Minibinder against a DUF1579 domain-containing protein from an Acidobacteriota bacterium

The target is a DUF1579 domain-containing protein from an Acidobacteriota bacterium; the sequence may be one domain of it. The binder is a 77-residue minibinder. Structures and binding changes alike are computed here, not measured in the lab.

Target sequence: MRAIVTTLLFASIAVPAAGQQAGTPDRWSAFEFFIGAWTSEETATFGDGSGERTYELVLQDRYLLGRNRSVFPPQDGLPDGDDHEDWTVVSYDNDRGTYVLRQFNSEGFVNTFVLDETSTPPGRMVFVLEASENARSTRATLTVTRTDARSFEEVFDLTLPGATNSITIRGRWTRAAP

The site on the target combines strand residues D82, F109, L158 and I167 with several loops: T45 and F46, D76 to G81, S106 and E107, N134 to R136, and L160 to N165. It is mixed ground. F46, F109, L158, L160 and I167 are greasy, D80 and D82 are acidic, and R136 is basic.

Starting binder sequence: GSKIIIIDLDEKTGETVEVEISEDGNVATAKIPMSSPFNMGKLFRLMDKLEERFPDHTVTASLDDDNNLVVKAIKEQ

The predicted pose of the binder on its target:
């Protein structure tokens, strides 16, 4: 009969100090400028209008939610006017390595845009239409340009199917007064 | 000469649109007032209706000088 003595090593379990590692870049830092409430003057191919919009981070800061209303009163180029609402959700798609913007429109269609990183210098973002639900495929871009500390310009440009021209909405957005 | 037909654009509202058909039948044209790019449903319904009515034609859309959305169905040689 032979007894084997095994020496146990006792490792002290230290609770790590709260780690101070180099921070991962804030995924939403490029969008923090937009958070809050905004009003606009809008100029379009079909006439003039105005808008109200808010942006906020939602669902544990995983998405940026935009709520928009744009109103174009009846006018020569738009005899019935337009009272439009949309919700916009921006997410980061890990497989694409970029941001995806989905716009849910009161008219019942959904647009999916993808950020074009190659066209995105500091202060400017270009989202390119990739797909639509309940709408025909076409080409469209949404270009957002920061113009100063309290304002940005947004240009929506839609190319009609088979067309020699397009429809454009240009908005000048100003942060709502506190 | 050319002839005009009426197509039901929206069965719920009863809205219709006039379609002008060229003498040889090769071009059908309809116009609707401009709408915002966020409300293109009427345009897309019109294009669908023209494709159903003219299955051998190619349907396109454009904007004319009077700010009308012009939809054409064209039969190519």
């Amino acid at each position: 009969m032979r007894a084997i003595v095994t020496t146990l090593l006792f490792a002290s379990i230290a609770v790590p100090a709260a780690g101070q590692q180099a921070g991962t870049p804030d995924r939403w830092s490029a969008f923090e400028f937009f958070i809050g409430a905004w009003t606009s003057e809008e100029t379009a191919t079909f006439g003039d209008g105005s808008g109200e919009r808010t942006y906020e981070l939602v669902l544990q800061d995983r998405y940026l939610l935009g709520r928009n209303r744009s109103v174009f009163p009846p006018q020569d180029g738009l005899p019935d006017g337009d009272d439009h609402e949309d919700w916009t959700v921006v997410s980061y798609d890990n497989d694409r390595g970029t941001y995806v913007l989905r716009q849910f429109n009161s008219e019942g269609f959904v647009n999916t845009f993808v950020l074009d990183e190659t066209s995105t210098p500091p202060g400017r973002m270009v989202f390119v239409l990739e797909a639509s639900e309940n709408a025909r495929s076409t080409r469209a871009t949404l270009t957002v340009t920061r113009t100063d500390a309290r304002s940005f310009e947004e240009v929506f440009d839609l190319t009609l199917p088979g067309a020699t021209n397009s429809i454009t909405i240009r908005g000048r957005w100003t942060r709502a007064a506190p | 000469g050319s002839k005009i037909i009426i197509i039901d654009l929206d069965e719920k509202t009863g809205e219709t649109v006039e379609v002008e058909i060229s003498e040889d039948g090769n071009v059908a044209t309809a116009k609707i007032p401009m709408s915002s790019p966020f409300n293109m449903g009427k345009l897309f319904r019109l294009m669908d209706k023209l494709e159903e009515r003219f299955p051998d034609h190619t349907v396109t859309a454009s904007l004319d000088d009077d700010n009308n959305l012009v939809v054409k169905a064209i039969k190519e040689q």

In the starting model, the binder meets the target with the loop at M34 to S36, with helix 1 from P37 to E51, and with strands 4 and 5. M34, P37 and M40 pack on greasy target residues including I167, F44 lies on A135 and R136, and D48 and E51 form salt bridges with R136. On strand 4, the backbone of A61 pairs with the backbone of P161. Each mutant below is compared with the parent sequence, meaning the best design so far.

The first mutant combines S35Y in the loop with F44L on helix 1. In the parent sequence, S35 only grazes the target's F46, L78 and I167, while F44 packs on A135 and R136. Predicted binding is reduced, and the parent sequence stays. The model settles on no placement for either new side chain. Leucine lacks the flat aromatic ring of F44, which may matter beside R136, but the two swaps are not separated.

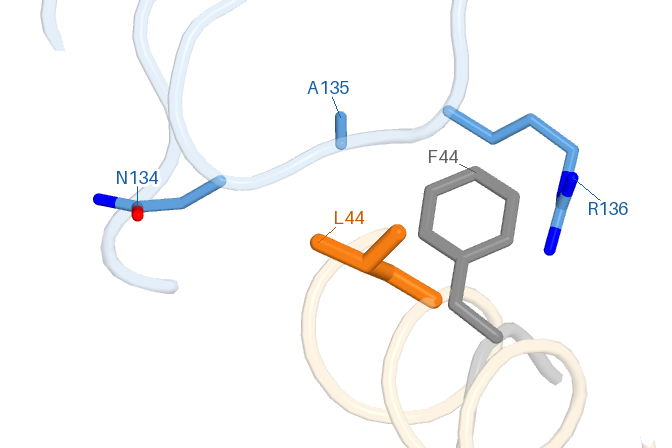
Close-up of the F to L swap at position 44, with the old side chain in gray, the new one in orange and the target's N134, A135 and R136 in blue. Throughout, dashed lines are the polar contacts of just the one model drawn; some don't hold up in repeat predictions, and the text doesn't count them.

The next mutant carries P37G and F38E, neighbors at the start of helix 1. P37 packs on the target's F46, F156, L158, I167 and I169, and F38 on H84 and I169. This mutant underperforms the parent sequence in silico and is dropped. Neither new residue has a reliable modelled position. Together the swaps remove two greasy side chains from a largely greasy patch, a plausible reason for the loss.

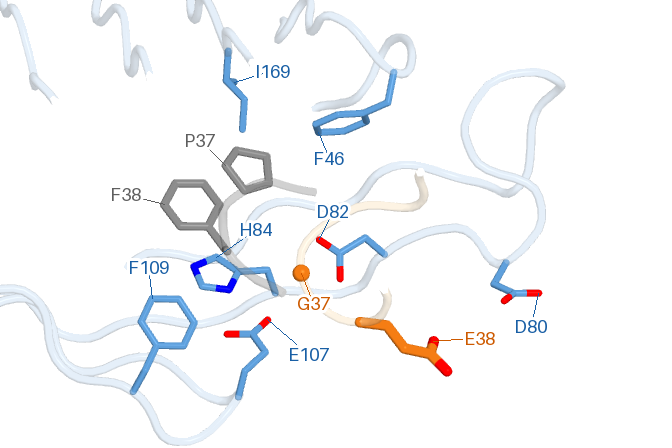
Close-up of P37G and F38E, laid onto the earlier design's pose, with the target's F46, D80, D82, H84, E107, F109 and I169.

Here P37I comes with F44I, both on helix 1. P37 has the same greasy neighbors as before, and F44 still packs on the target's A135 and R136. The mutant is expected to be a weaker binder, so neither swap is kept. The contacts of the two isoleucines are left unresolved. Isoleucine keeps position 37 greasy, so loss of greasiness there cannot be the explanation; the missing aromatic ring at 44 is one possibility.

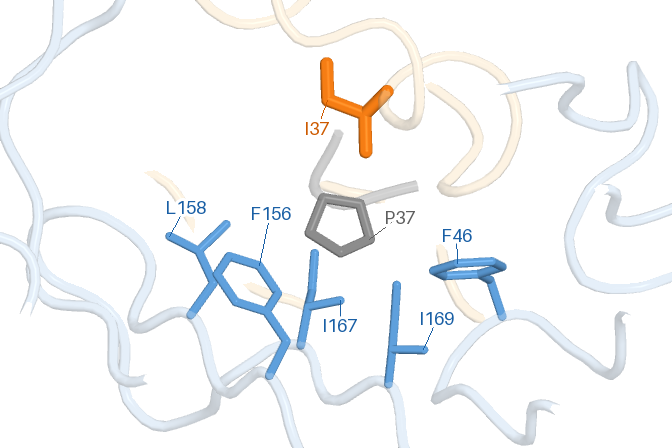
Close-up of the P to I swap at position 37, laid onto the earlier design's pose, with the target's F46, F156, L158, I167 and I169.

P37I appears again, now with L63M on strand 4. The backbone of L63 hydrogen-bonds the target's N165, and P37 sits in its greasy pocket as before. Predicted affinity decreases, and the parent sequence is unchanged. No dependable contacts are modelled for I37 or M63. Both swaps exchange one greasy residue for another, so the contacts do not explain the result.

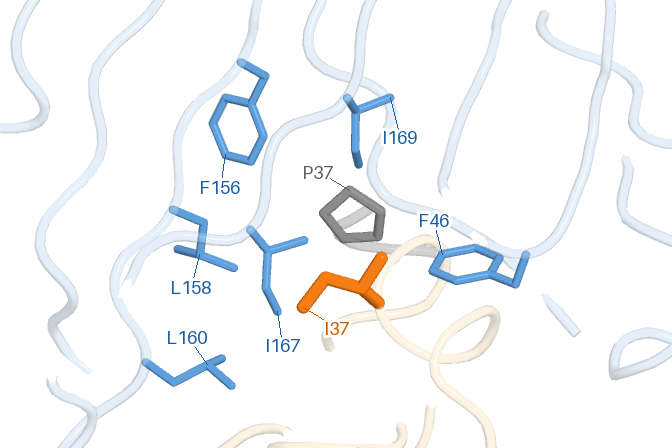
Close-up of the P to I swap at position 37, with the target's F46, F156, L158, L160, I167 and I169.

This mutant pairs P37G with S62E on strand 4. P37 packs on the greasy group from F46 to I169, whereas S62 has only slight contact with the target's L160 and N165. The predicted effect is positive, and both swaps are carried forward. The modelled pose shifts. G37 now lies loosely near L78, G81 and D82, while E62 packs on A163 and N165 and hydrogen-bonds T164, including its backbone. S35 gains packing on P79, and L43 and A61 gain packing on L160; M34 loses I167, and S36 loses both F46 and its hydrogen bond to D82. The polar contacts of E62 probably help, though P37G is not tested apart from it.

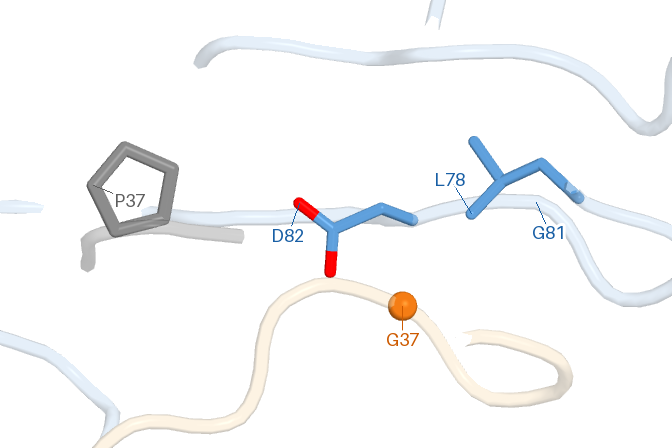
Close-up of the P to G swap at position 37, with the old binder laid onto the new pose and the target's L78, G81 and D82.

Next come M47L on helix 1 and A61V on strand 4. M47 packs on the target's R136 and P161, and its backbone hydrogen-bonds R136. A61 packs on L160 and pairs backbone to backbone with P161. Predicted binding is sharply reduced, and the parent sequence stays. Where L47 and V61 would sit is uncertain. Valine is bulkier than alanine, so crowding near L160 and P161 is a possible cause, but M47L may contribute.

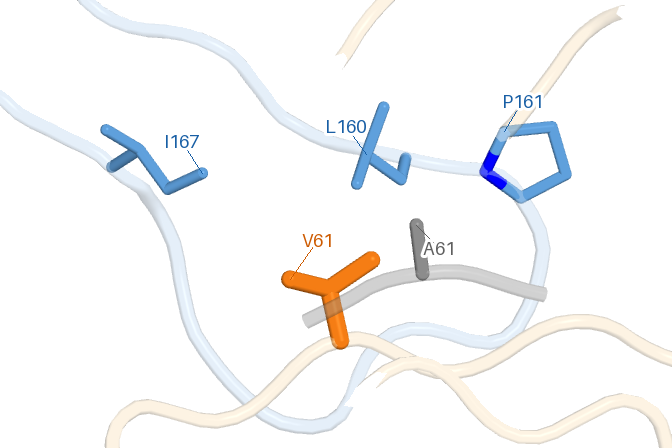
Close-up of the A to V swap at position 61, with the target's L160, P161 and I167.

M40F on helix 1 is joined by N67F on strand 5. M40 packs on the target's F109, L158 and L160; the side chain of N67 hydrogen-bonds the backbones of F46 and G77 and packs on F46. Predicted binding is about unchanged, and the swaps are not adopted. F40 packs on F109, L158 and I167, while F67 packs on G77 without those hydrogen bonds. T60 gains P161 and F44 loses T138. Greasy contact may offset the lost polar contact, since both new residues are aromatic.

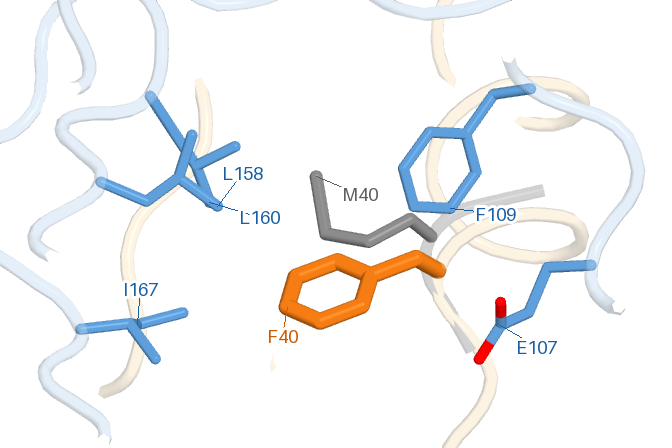
Close-up of the M to F swap at position 40, with the target's E107, F109, L158, L160 and I167.

Another mutant has F44Q on helix 1 and E62I on strand 4. In the parent sequence, F44 packs on the target's F109, A135, R136 and T138, and E62 packs on A163 and N165 while hydrogen-bonding T164. The mutant is expected to be a much weaker binder and is set aside. Neither replacement is placed with confidence. The likely trouble is a mismatch of polarity: a polar side chain replaces a greasy one at 44, and the reverse happens at 62.

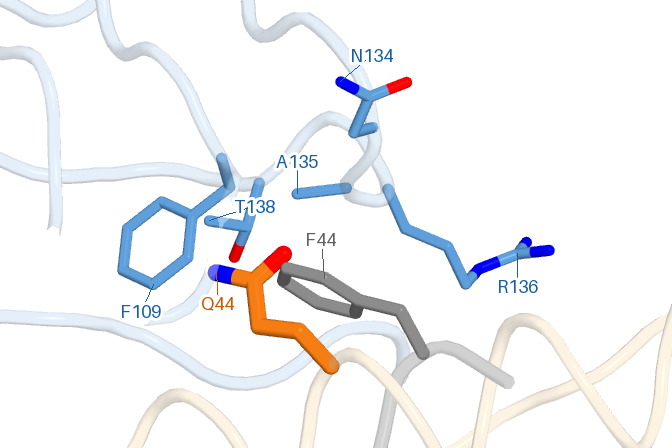
Close-up of the F to Q swap at position 44, with the target's F109, N134, A135, R136 and T138.

F44H and E51Q both fall on helix 1. F44 has its packing on F109, A135, R136 and T138, and E51 makes a salt bridge with the target's R136. In silico, the mutant underperforms by a wide margin, so the parent sequence remains. The new contacts cannot be read reliably. Glutamine has no charge with which to keep the salt bridge, a likely part of the loss, although F44H could also weigh on it.

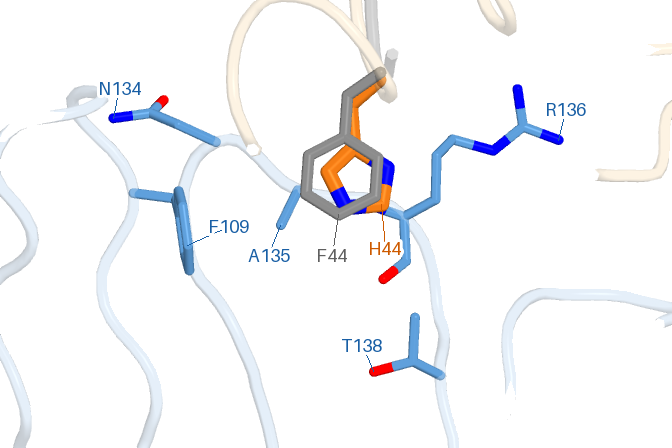
Close-up of the F to H swap at position 44, laid onto the earlier design's pose, with the target's F109, N134, A135, R136 and T138.

E51V on helix 1 is now combined with L63R on strand 4. E51 holds its salt bridge to R136, while L63 packs on the target's T45 and I167 and its backbone hydrogen-bonds N165. The predicted effect is strongly negative, and neither swap is retained. V51 and R63 have no trustworthy placement. Valine removes the negative charge facing R136, and arginine puts a positive charge where a greasy side chain met I167; either could hurt.

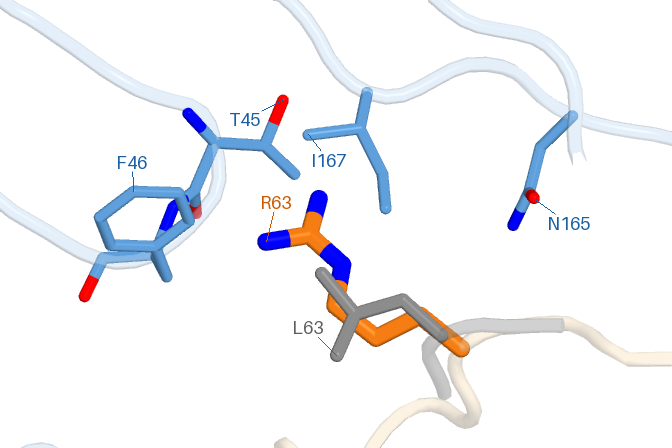
Close-up of the L to R swap at position 63, laid onto the earlier design's pose, with the target's T45, F46, N165 and I167.

F44Y and E51Q make up this mutant. As before, F44 packs on F109, A135, R136 and T138, and E51 bridges to R136. Predicted affinity decreases greatly, leaving the parent sequence in place. Again the model gives no firm position for the new side chains. Tyrosine keeps an aromatic ring, so ring loss cannot be the cause; the lost charge at 51 is a reasonable suspect, but the pair is not separated.

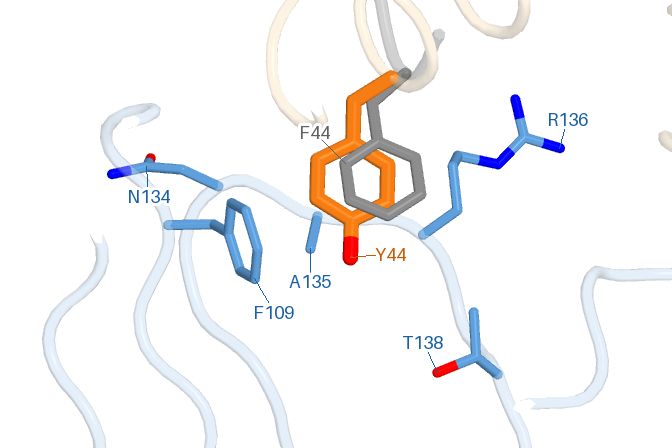
Close-up of the F to Y swap at position 44, laid onto the earlier design's pose, with the target's F109, N134, A135, R136 and T138.

The following mutant joins S35R in the loop to F38E at the start of helix 1. S35 packs on the target's P79 and pairs backbone to backbone with D80. F38 packs on F46 and I167, and its backbone hydrogen-bonds D82. The mutant outperforms the parent sequence in silico, and both swaps are carried forward. R35 keeps the backbone pairing and adds a salt bridge with D80, while E38 has only slight contact with D82 and E107. The backbone of G37 now hydrogen-bonds D82, and F44 loses T138. The opposite charges of R35 and D80 offer the clearest likely reason; the share due to F38E is unknown.

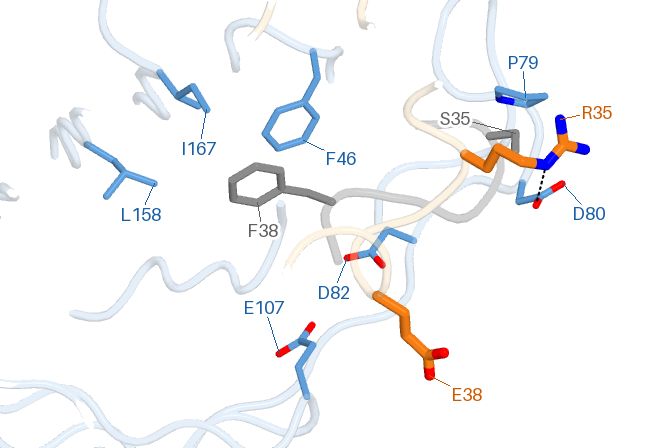
Close-up of S35R and F38E, with the target's F46, P79, D80, D82, E107, L158 and I167.

M34L in the loop is tried with F44Y on helix 1. M34 packs on the target's L78, and F44 on A135 and R136. Predicted binding is much reduced, so the parent sequence stays. The model leaves both new side chains unsettled. M34L is a modest, greasy-for-greasy change, so the polar hydroxyl that tyrosine adds at 44 may be the larger problem, but this pairing does not prove it.

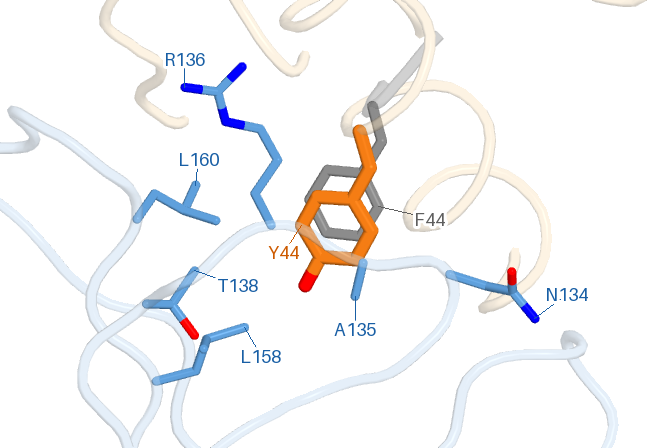
Close-up of the F to Y swap at position 44, with the target's N134, A135, R136, T138, L158 and L160.

A61E on strand 4 and N67Q on strand 5 are combined next. A61 packs on the target's L160 and pairs with the backbone of P161; the side chain of N67 hydrogen-bonds the backbone of G77 and packs on it. The mutant is expected to be a far weaker binder, and the parent sequence is kept. No clear contacts emerge for E61 or Q67. Glutamate is larger than alanine and charged, a probable poor match beside greasy L160, though N67Q is not excluded as a cause.

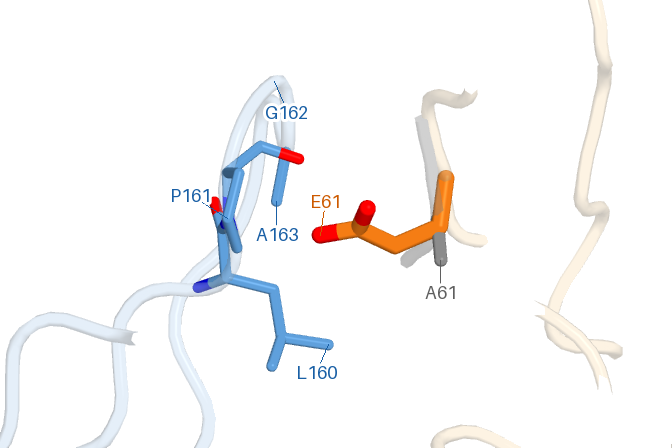
Close-up of the A to E swap at position 61, with the target's L160, P161, G162 and A163.

This mutant has M34F in the loop and G41S on helix 1. M34 packs on the target's L78, and G41 has no steady contact. Predicted binding is improved, and both swaps are carried forward. F34 packs on F46 as well as L78. The side chain of S41 hydrogen-bonds the backbone of E107, and S41 also packs on F109. F44 gains L160, while L63 loses T45. A larger aromatic at 34 and a new polar contact at 41 both plausibly help, but their shares are not separated.

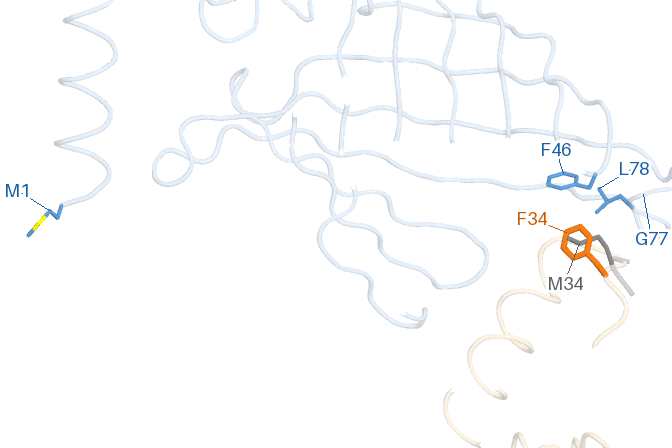
Close-up of the M to F swap at position 34, with the target's M1, F46, G77 and L78.

F34L in the loop comes with N67Y on strand 5. F34 packs on the target's F46 and L78, and the side chain of N67 hydrogen-bonds the backbone of G77 and packs on it. Predicted affinity decreases, and neither swap is kept. L34 still packs on F46 and L78; Y67 packs on F46 and G77, but its hydrogen bond to G77 is gone. The loss of that polar contact, or of the aromatic ring at 34, may be responsible.

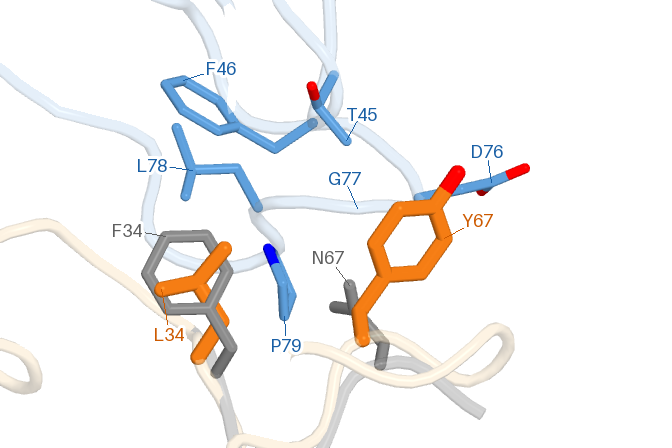
Close-up of F34L and N67Y, with the target's T45, F46, D76, G77, L78 and P79.

The best design overall is therefore the parent sequence that carries M34F, S35R, P37G, F38E, G41S and S62E. It is predicted to bind far better than the starting design.

Final binder sequence: GSKIIIIDLDEKTGETVEVEISEDGNVATAKIPFRSGENMSKLFRLMDKLEERFPDHTVTAELDDDNNLVVKAIKEQ

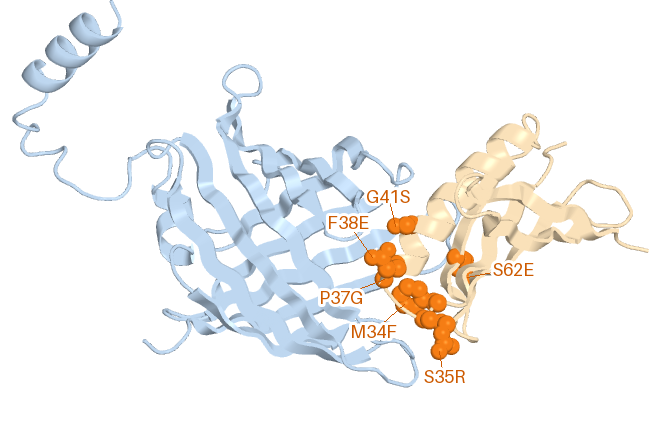
The whole final complex, with the target in pale blue, the binder in pale orange and the side chains that differ from the start as orange spheres.

What this target wants from a binder, as far as the predictions go, is a greasy core ringed by well-placed charges and polar groups. At position 44 they favor phenylalanine, which packs on F109, A135, R136 and L160 in the final model: leucine, isoleucine, glutamine, histidine and tyrosine all come with losses, though always beside another swap. Position 34 suits a large greasy side chain against F46 and L78, with phenylalanine appearing in the best design. Position 40 accepts methionine or phenylalanine about equally, judging from one paired mutant.

Charge should match the target's own. An acid at 51 faces R136, and every mutant that removes it is predicted to be much worse, always with a second change. D48 makes a similar salt bridge but is never varied. Arginine at 35 suits D80, and glutamate at 62 suits the polar stretch around T164. Serine at 41 can reach the backbone of E107.

On strand 4, the predictions favor small alanine at 61, where valine and glutamate both accompany large losses, and leucine at 63, rather than arginine or methionine. Asparagine at 67 offers a polar contact with G77, but its value is less certain, since phenylalanine there comes with no net change. Positions 37 and 38 depend on context: glycine and glutamate together accompany a loss in the starting design, yet both sit in the best one. The main things to avoid are polar groups at 44, bulk or charge at 61, and loss of the acid at 51.